Mutations in a nanobody designed against a Hymenobacter DUF2750 protein

The starting design was a nanobody that sat against a DUF2750 domain-containing protein from Hymenobacter mainly through CDR2 and CDR3. All structures and changes in binding were computed, not measured. Numbering is sequential along each chain.

Target: MEYNPNPIEVDKVSALKPFDRYKYTIKKVADFELIYTLVHEDGTWALAEVEGKTIVSLWPAAVYAQANAADVWADYQTPAISLDELLSTRLESFDENGFLINVFSKLGKTGFIVSSDEFRADLEEELENY

Starting nanobody: QVQLVESGGGLVQAGGSLRLSCAVSGRTDDIDYMGWFRQAPGKEREFVATIYWDGTHTLYADSVKGRFTISRDTAKNMVFLQMNSLKIEDTALYYCAVSDDDDIALFLRGGSGVYWGQGTQVTVSS

Backbone model:
Amino acid sequence: MEYNPNPIEVDKVSALKPFDRYKYTIKKVADFELIYTLVHEDGTWALAEVEGKTIVSLWPAAVYAQANAADVWADYQTPAISLDELLSTRLESFDENGFLINVFSKLGKTGFIVSSDEFRADLEEELENY
Amino acid sequence: QVQLVESGGGLVQAGGSLRLSCAVSGRTDDIDYMGWFRQAPGKEREFVATIYWDGTHTLYADSVKGRFTISRDTAKNMVFLQMNSLKIEDTALYYCAVSDDDDIALFLRGGSGVYWGQGTQVTVSS
């Protein structure tokens, strides 16, 4: 159920370019049906701003999200979101709030930034392979 | 070097439409983001729209979302901006832009690392 990549895979994937980490994320989320984010114990989601746009960051495994729990987010937890919850409620909520999705970021670097509509479309296309 | 040539600007009444085109030539192997900025008189250049080189991932400024559509012709290295429901405040010099960096923040910032065309004027009258 939960995907836990070994250290060799973590190193290889983390060295990929943003779009390649995005494609990896699409495949893993479609396969394992979980995605991870950073949330404070009080329920506050970790948000950031990139050039005037508010972003929410998502990762395909807990180990990747934990690597980003630093600085102002050091005490944040890495909860899993089911694919069903993501597709049914979370993506719509992000869009309604004007949030973009920062997929698989690393400390000091953004990931691949997409809209909720684009993320949904790419996930649904990948799901056709199952 | 990269060369950018815009076309399609002009005078149009409010509520009307225009399509801008940009031909991209020269060193294009590493382009990641393509798009459009605009600059109204006395204002700073502002982001309008971008498309990732794959032709499918786009981002728009809030002020144009739903009215403007960015697209590209992958075979011809062209990028287009379809502008519908034009407003007087859309009047500006429109610049085609490209970036060879996969960090979208560098493109959105519109500074060094972005390559610019000479611009095409769009004037929306009442």
């Amino acid at each position: 159920m939960e995907y836990n990549p070994n250290p060799i895979e973590v190193d290889k994937v983390s060295a990929l370019k943003p779009f390649d980490r995005y494609k990896y994320t699409i495949k893993k989320v479609a396969d394992f049906e979980l995605i991870y984010t950073l949330v404070h114990e009080d329920g506050t989601w970790a948000l950031a701003e990139v050039e005037g746009k508010t972003i929410v960051s998502l990762w395909p495994a807990a180990v990747y999200a934990q690597a980003n729990a630093a600085d102002v987010w050091a005490d944040y937890q890495t909860p899993a979101i089911s694919l069903d919850e993501l597709l049914s409620t979370r993506l719509e909520s992000f869009d309604e709030n004007g949030f973009l999705i920062n997929v698989f970021s690393k400390l000091g670097k953004t990931g691949f930034i997409v809209s909720s509509d684009e993320f949904r479309a790419d996930l649904e296309e990948e799901l056709e392979n199952y | 070097q990269v060369q950018l040539v815009e076309s399609g600007g002009g005078l149009v009444q409010a509520g009307g439409s225009l399509r801008l085109s940009c031909a991209v030539s020269g060193r294009t192997d590493d382009i990641d983001y393509m798009g459009w900025f605009r600059q109204a008189p006395g204002k700073e250049r502002e982001f309008v729209a971008t498309i990732y080189w794959d032709g499918t991932h786009t981002l728009y400024a809030d002020s144009v979302k739903g009215r403007f559509t960015i697209s590209r012709d992958t075979a011809k290295n062209m990028v287009f901006l379809q502008m519908n429901s034009l407003k007087i405040e859309d009047t500006a010099l429109y610049y085609c832009a490209v970036s060879d960096d996969d960090d979208i923040a560098l493109f959105l910032r519109g500074g060094s690392g972005v390559y610019w065309g000479q611009g095409t004027q769009v004037t929306v009258s009442s």

In CDR2, Tyr52 and His57 lay against target Phe19 and Phe112, Thr58 hydrogen-bonded to target Glu118, and Leu59 met target Leu100. In CDR3, Ile104 rested on target Ile113, while Leu108 and Arg109 met target Glu51. Each mutant was built from and compared with the best design so far, called the reference.

G110R replaced a CDR3 glycine that had no lasting target contact. The mutant ranked about level with the reference and was not kept. The arginine found no steady partner either, which may explain the tie, although framework Lys65 gained a salt bridge to target Asp95.

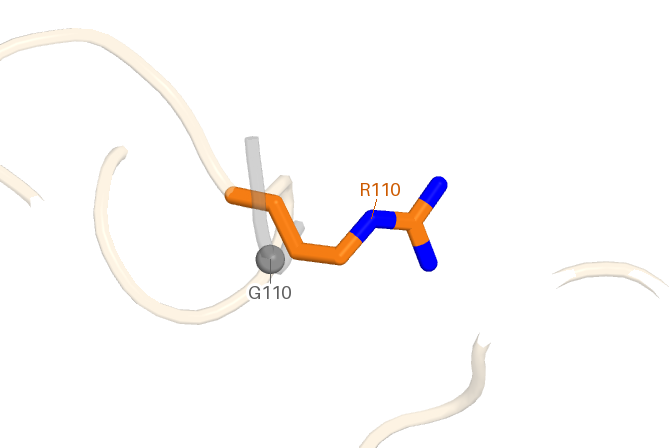
G110R, with the old residue gray and the new orange; target residues, blue in close-ups, are too distant to appear here. These views use one predicted model apiece and draw its polar contacts as dashes; some don't hold up in repeat predictions, and the text doesn't count them.

D102L and L108M changed CDR3 residues touching target Pro18 and Glu51, respectively. The pair ranked far worse. The nanobody could not be placed reliably, so contacts could not show which mutation was responsible.

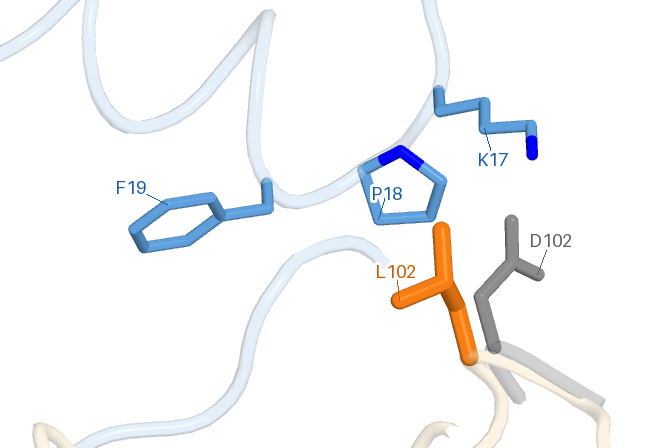
D102L overlaid on the reference pose, with target Lys17, Pro18 and Phe19.

T58I, A105V, L108M and R109P were made together. Thr58 had hydrogen-bonded to target Glu118, Ala105 had grazed target Val50 and Glu51, and Leu108 and Arg109 had touched that same Glu51, the arginine forming a salt bridge. This mutant underperformed greatly in silico, with no dependable binding geometry. Isoleucine lacks a hydroxyl and proline a charge, so lost polar contacts may have contributed.

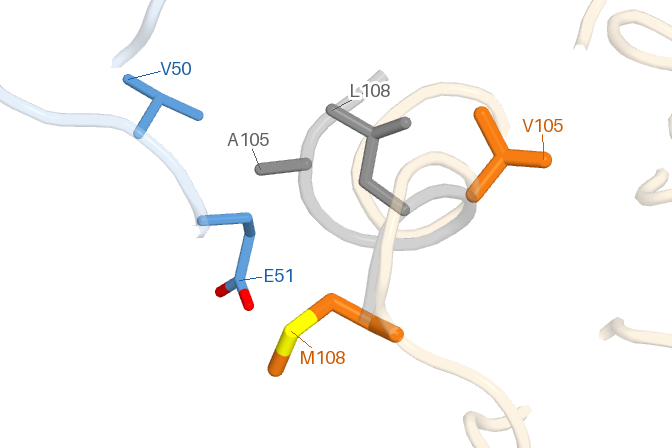
L108M and A105V overlaid on the reference pose, with target Val50 and Glu51.

A105V alone enlarged the alanine at the edge of target Val50 and Glu51. It ranked better and became the reference. Valine kept those light contacts and also brushed target Thr110, which lost its hydrogen bond to binder Asp103. A little more nonpolar bulk may have improved the fit, though such faint contacts explain little.

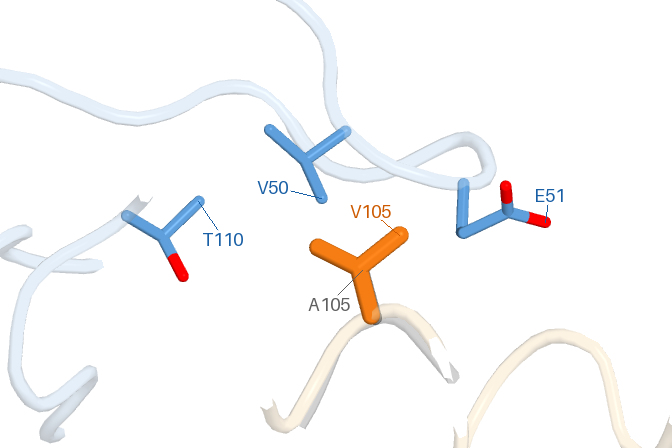
A105V beside target Val50, Glu51 and Thr110.

Y52V and H57V replaced both rings lying against target Phe19 and Phe112; His57 had also touched target Glu118 and hydrogen-bonded to target Asp122. The result ranked far worse. Both valines still reached the phenylalanines, and Val57 met target Tyr22, but the Asp122 bond vanished, as did backbone hydrogen bonds from binder Thr58 and Tyr60 to target Glu118 and Lys53. Nonpolar contact alone was apparently insufficient to seat CDR2.

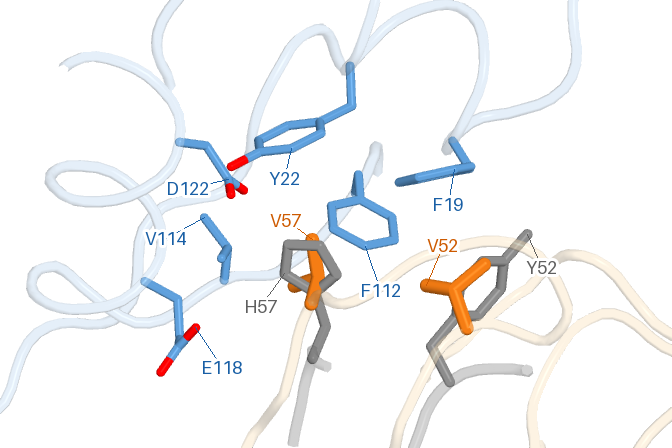
H57V and Y52V with target Phe19, Tyr22, Phe112, Glu118 and Asp122.

Y52F, T58R, L59S and L108Q altered residues touching, in order, the target's phenylalanine pair, Glu118, Leu100 with Ile113, and Glu51. The mutant ranked far worse, and its placement was uncertain. Making two leucines polar may have cost hydrophobic contact, but no mutation was isolated.

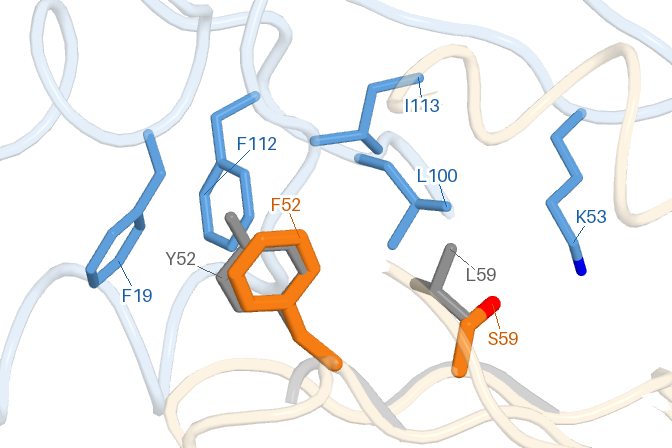
Y52F and L59S overlaid on the reference pose, with target Phe19, Leu100, Phe112 and Ile113.

Y33D and Y52D exchanged two tyrosines for aspartate. Tyr33 in CDR1 had skimmed target Phe112, while Tyr52 met both target phenylalanines. In silico, the pair underperformed by a wide margin and gave no trustworthy complex. Short, charged side chains probably suited this aromatic patch poorly.

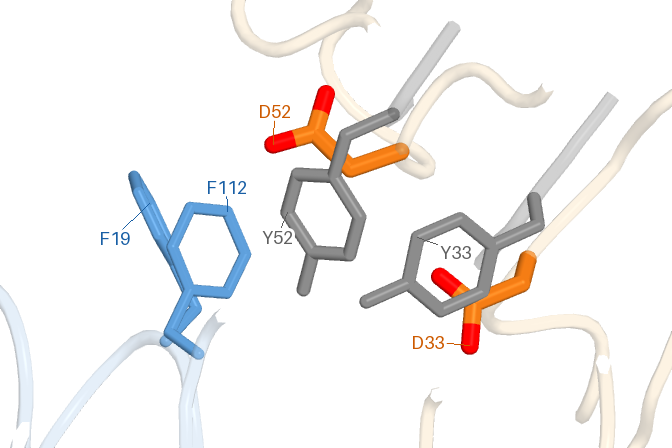
Y52D and Y33D with target Phe19 and Phe112.

H57R changed only the histidine that touched target Phe19, Phe112 and Glu118 and bonded to target Asp122. It ranked far worse. No reliable pose emerged despite the nearby acids, suggesting that the site favored a compact, hydrogen-bonding ring over a long cation.

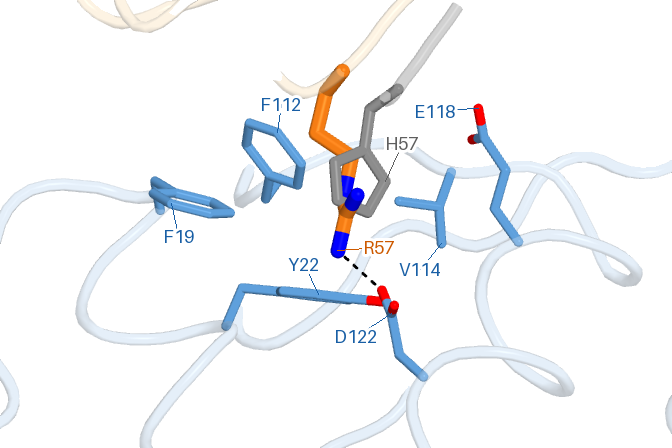
H57R with target Phe19, Phe112, Glu118 and Asp122.

L108K put a positive charge where leucine had rested against target Glu51. This single mutation underperformed severely in silico and left the binding mode unresolved. The neighboring opposite charge did not compensate, perhaps because the leucine's shape helped organize CDR3.

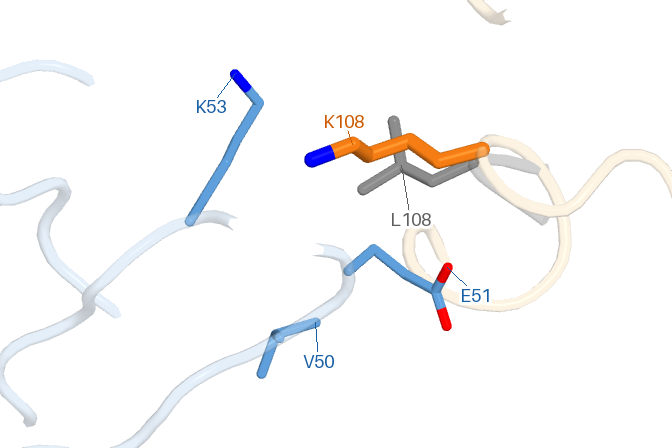
L108K overlaid on the reference pose, with target Val50, Glu51 and Lys53.

D102Y and L108V placed a ring at the contact with target Pro18 and shortened the side chain beside target Glu51. The mutant ranked far worse. With no credible pose, the cause remained open, although keeping position 108 nonpolar was not sufficient here.

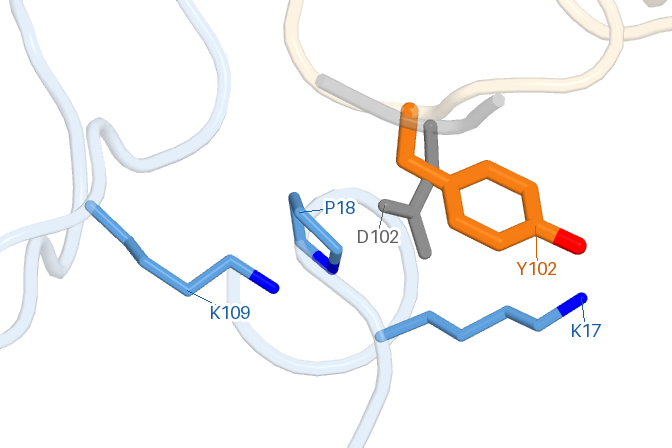
D102Y overlaid on the reference pose, with target Lys17, Pro18 and Lys109.

T58V, D102E, I104A and R109Q changed the partners of target Glu118, Pro18, Ile113 and Glu51, respectively. Together they ranked worse. The three CDR3 positions kept their neighbors, and Glu102 also reached target Lys17, but the hydrogen bonds to target Glu118 and the salt bridge to target Glu51 disappeared. These losses may have outweighed gains elsewhere, including the restored bond from binder Asp103 to target Thr110.

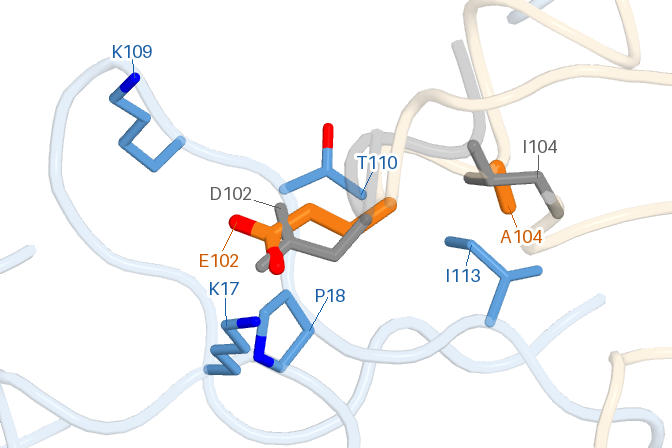
D102E and I104A with target Lys17, Pro18, Thr110 and Ile113.

Y52R, D54G, T58V and R109Q were combined. Tyr52 had leaned on the target phenylalanines, Asp54 had just reached target Phe19, and Thr58 and Arg109 had bonded to target Glu118 and Glu51. The combination ranked far worse and could not be positioned with confidence. Disturbing aromatic and polar contacts at once was a plausible cause.

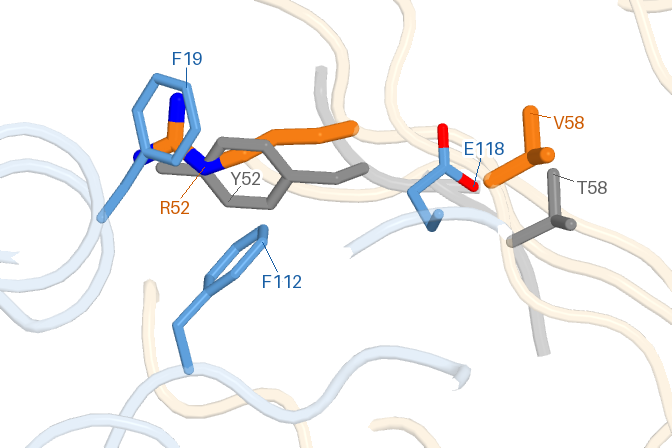
Y52R and T58V with target Phe19, Phe112 and Glu118.

L59S and I104W altered two residues that shared target Ile113, with Leu59 also covering target Leu100. The mutant underperformed heavily in silico. Trp104 contacted both target residues, whereas Ser59 only grazed Leu100. Either the tryptophan fitted poorly or it could not make up for the leucine; the pair did not separate these possibilities.

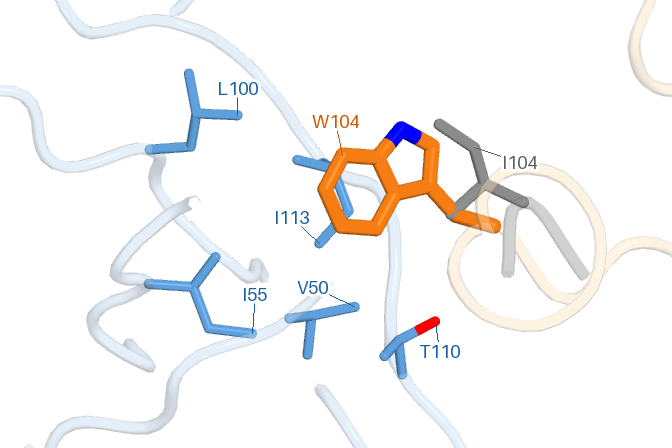
I104W with target Val50, Ile55, Leu100, Thr110 and Ile113.

Y52S, D54Y, D102F and V105S replaced two CDR2 residues near target Phe19, the aspartate against target Pro18, and the valine skirting target Val50, Glu51 and Thr110. This set ranked far worse, without a well-defined complex. New rings elsewhere apparently did not offset shrinking Tyr52 and Val105, and may themselves have interfered.

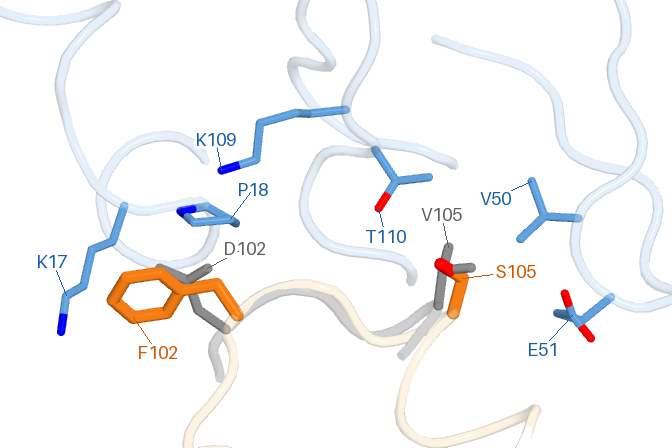
D102F and V105S overlaid on the reference pose, with target Pro18, Val50, Glu51 and Thr110.

G55S in CDR2 and S112P in CDR3 changed residues with no persistent target contact. The pair outperformed the reference in silico and was carried forward alongside A105V. Ser55 now touched target Phe19 and binder His57 reached target Val114, while binder Thr58 kept only its backbone bond to target Glu118. Pro112 stayed off the target but may have stiffened its loop, so either mutation could have helped.

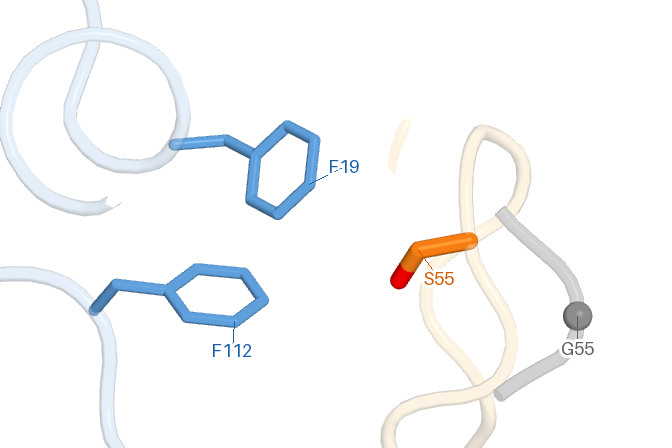
G55S with target Phe19 and Phe112.

L106K and L108R made two CDR3 leucines basic; Leu106 had no steady partner, and Leu108 adjoined target Glu51. The mutant ranked worse. Lys106 remained unengaged, Arg108 only skimmed target Glu51, Lys53 and Leu100, and binder Tyr60 lost its backbone bond to target Lys53. As with L108K, positive charge seemed a poor substitute for leucine.

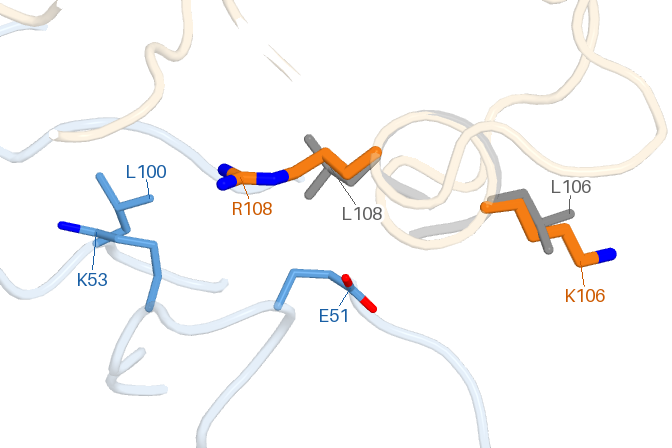
L108R and L106K with target Glu51, Lys53 and Leu100.

D32N, D54E, I104V and G110R spanned all three CDRs. In the reference, Asp32 formed a salt bridge with target Lys17, Ile104 touched target Ile113, and Asp54 and Gly110 lacked stable contacts. The mutant ranked better and became the reference. Asn32 released the target, but Glu54 bridged to target Lys17 and Lys23 and touched target Phe19, despite approaching the like charge of target Asp20. Val104 retained its contact, and Arg110 now paired with target Glu51, which binder Leu108 no longer lay against. Glutamate's longer reach and the new salt bridges probably helped, but credit could not be divided, and G110R alone had been neutral in the starting design.

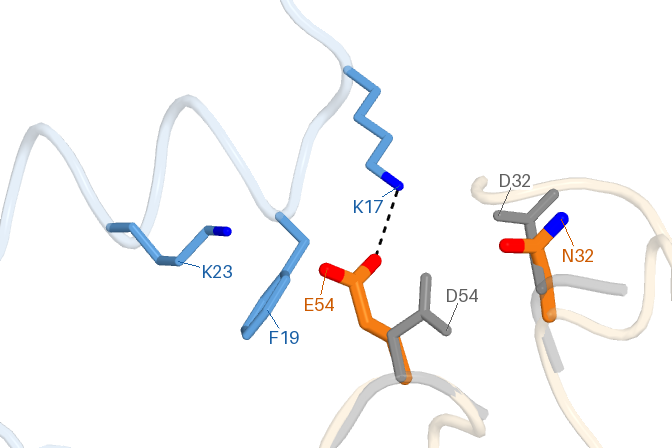
D54E and D32N with target Lys17, Phe19 and Lys23.

Y52M and T58R replaced the tyrosine on target Phe19 and Phe112 and the threonine whose backbone bonded to target Glu118. The pair underperformed in silico. Those contacts survived, and Arg58 added a salt bridge to Glu118, but binder Glu54 lost target Lys17 and Phe19. The tyrosine ring may have helped position the neighboring loop, although T58R could also have been responsible.

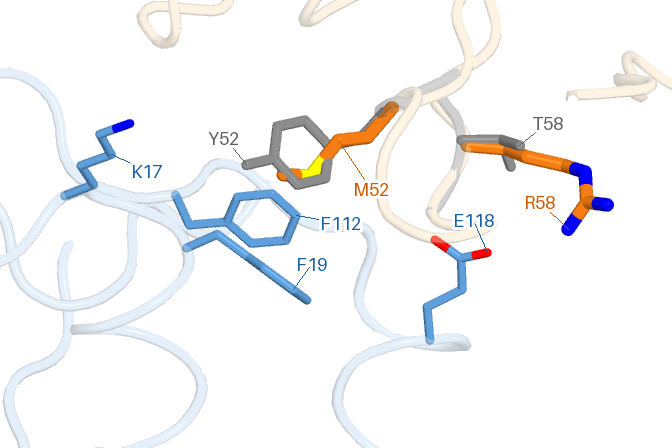
Y52M and T58R with target Lys17, Phe19, Phe112 and Glu118.

The best design overall carried D32N, D54E, G55S, I104V, A105V, G110R and S112P. It ranked far better than the start, with a confidently predicted interface.

Final nanobody: QVQLVESGGGLVQAGGSLRLSCAVSGRTDDINYMGWFRQAPGKEREFVATIYWESTHTLYADSVKGRFTISRDTAKNMVFLQMNSLKIEDTALYYCAVSDDDDVVLFLRRGPGVYWGQGTQVTVSS

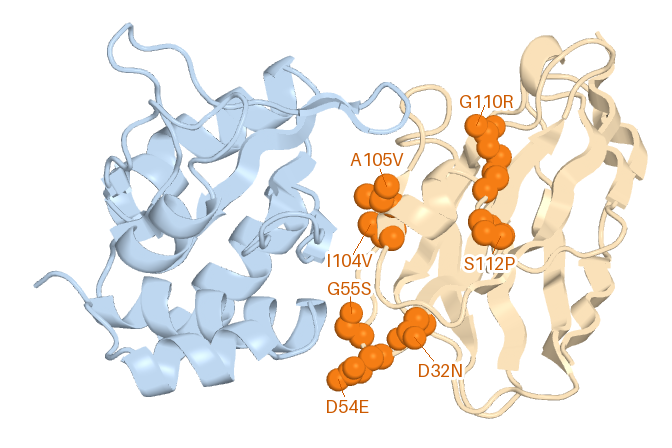
The final complex, with the target pale blue, the nanobody pale orange and side chains differing from the start as orange spheres.

The predictions favored rings at binder positions 52 and 57 against target Phe19 and Phe112, with His57 also bonding to target Asp122 and a small Ser55 alongside. They favored moderate aliphatic side chains, Leu59, Val104 and Val105, over the target surface formed by Val50, Leu100, Ile113 and Val114. Around these, the preferred design matched Glu54 to target Lys17 and Lys23, Arg109 and Arg110 to target Glu51, and framework Asp62 and Lys65 to target Lys53 and Asp95, while keeping the Thr58 backbone bonded to target Glu118 and Asp102 against target Pro18. The clearest mutations to avoid were H57R and L108K, each tested alone. Replacing binder Tyr52, Thr58, Leu59, Asp102 or Arg109 also always ranked worse, though these were tested only in combinations.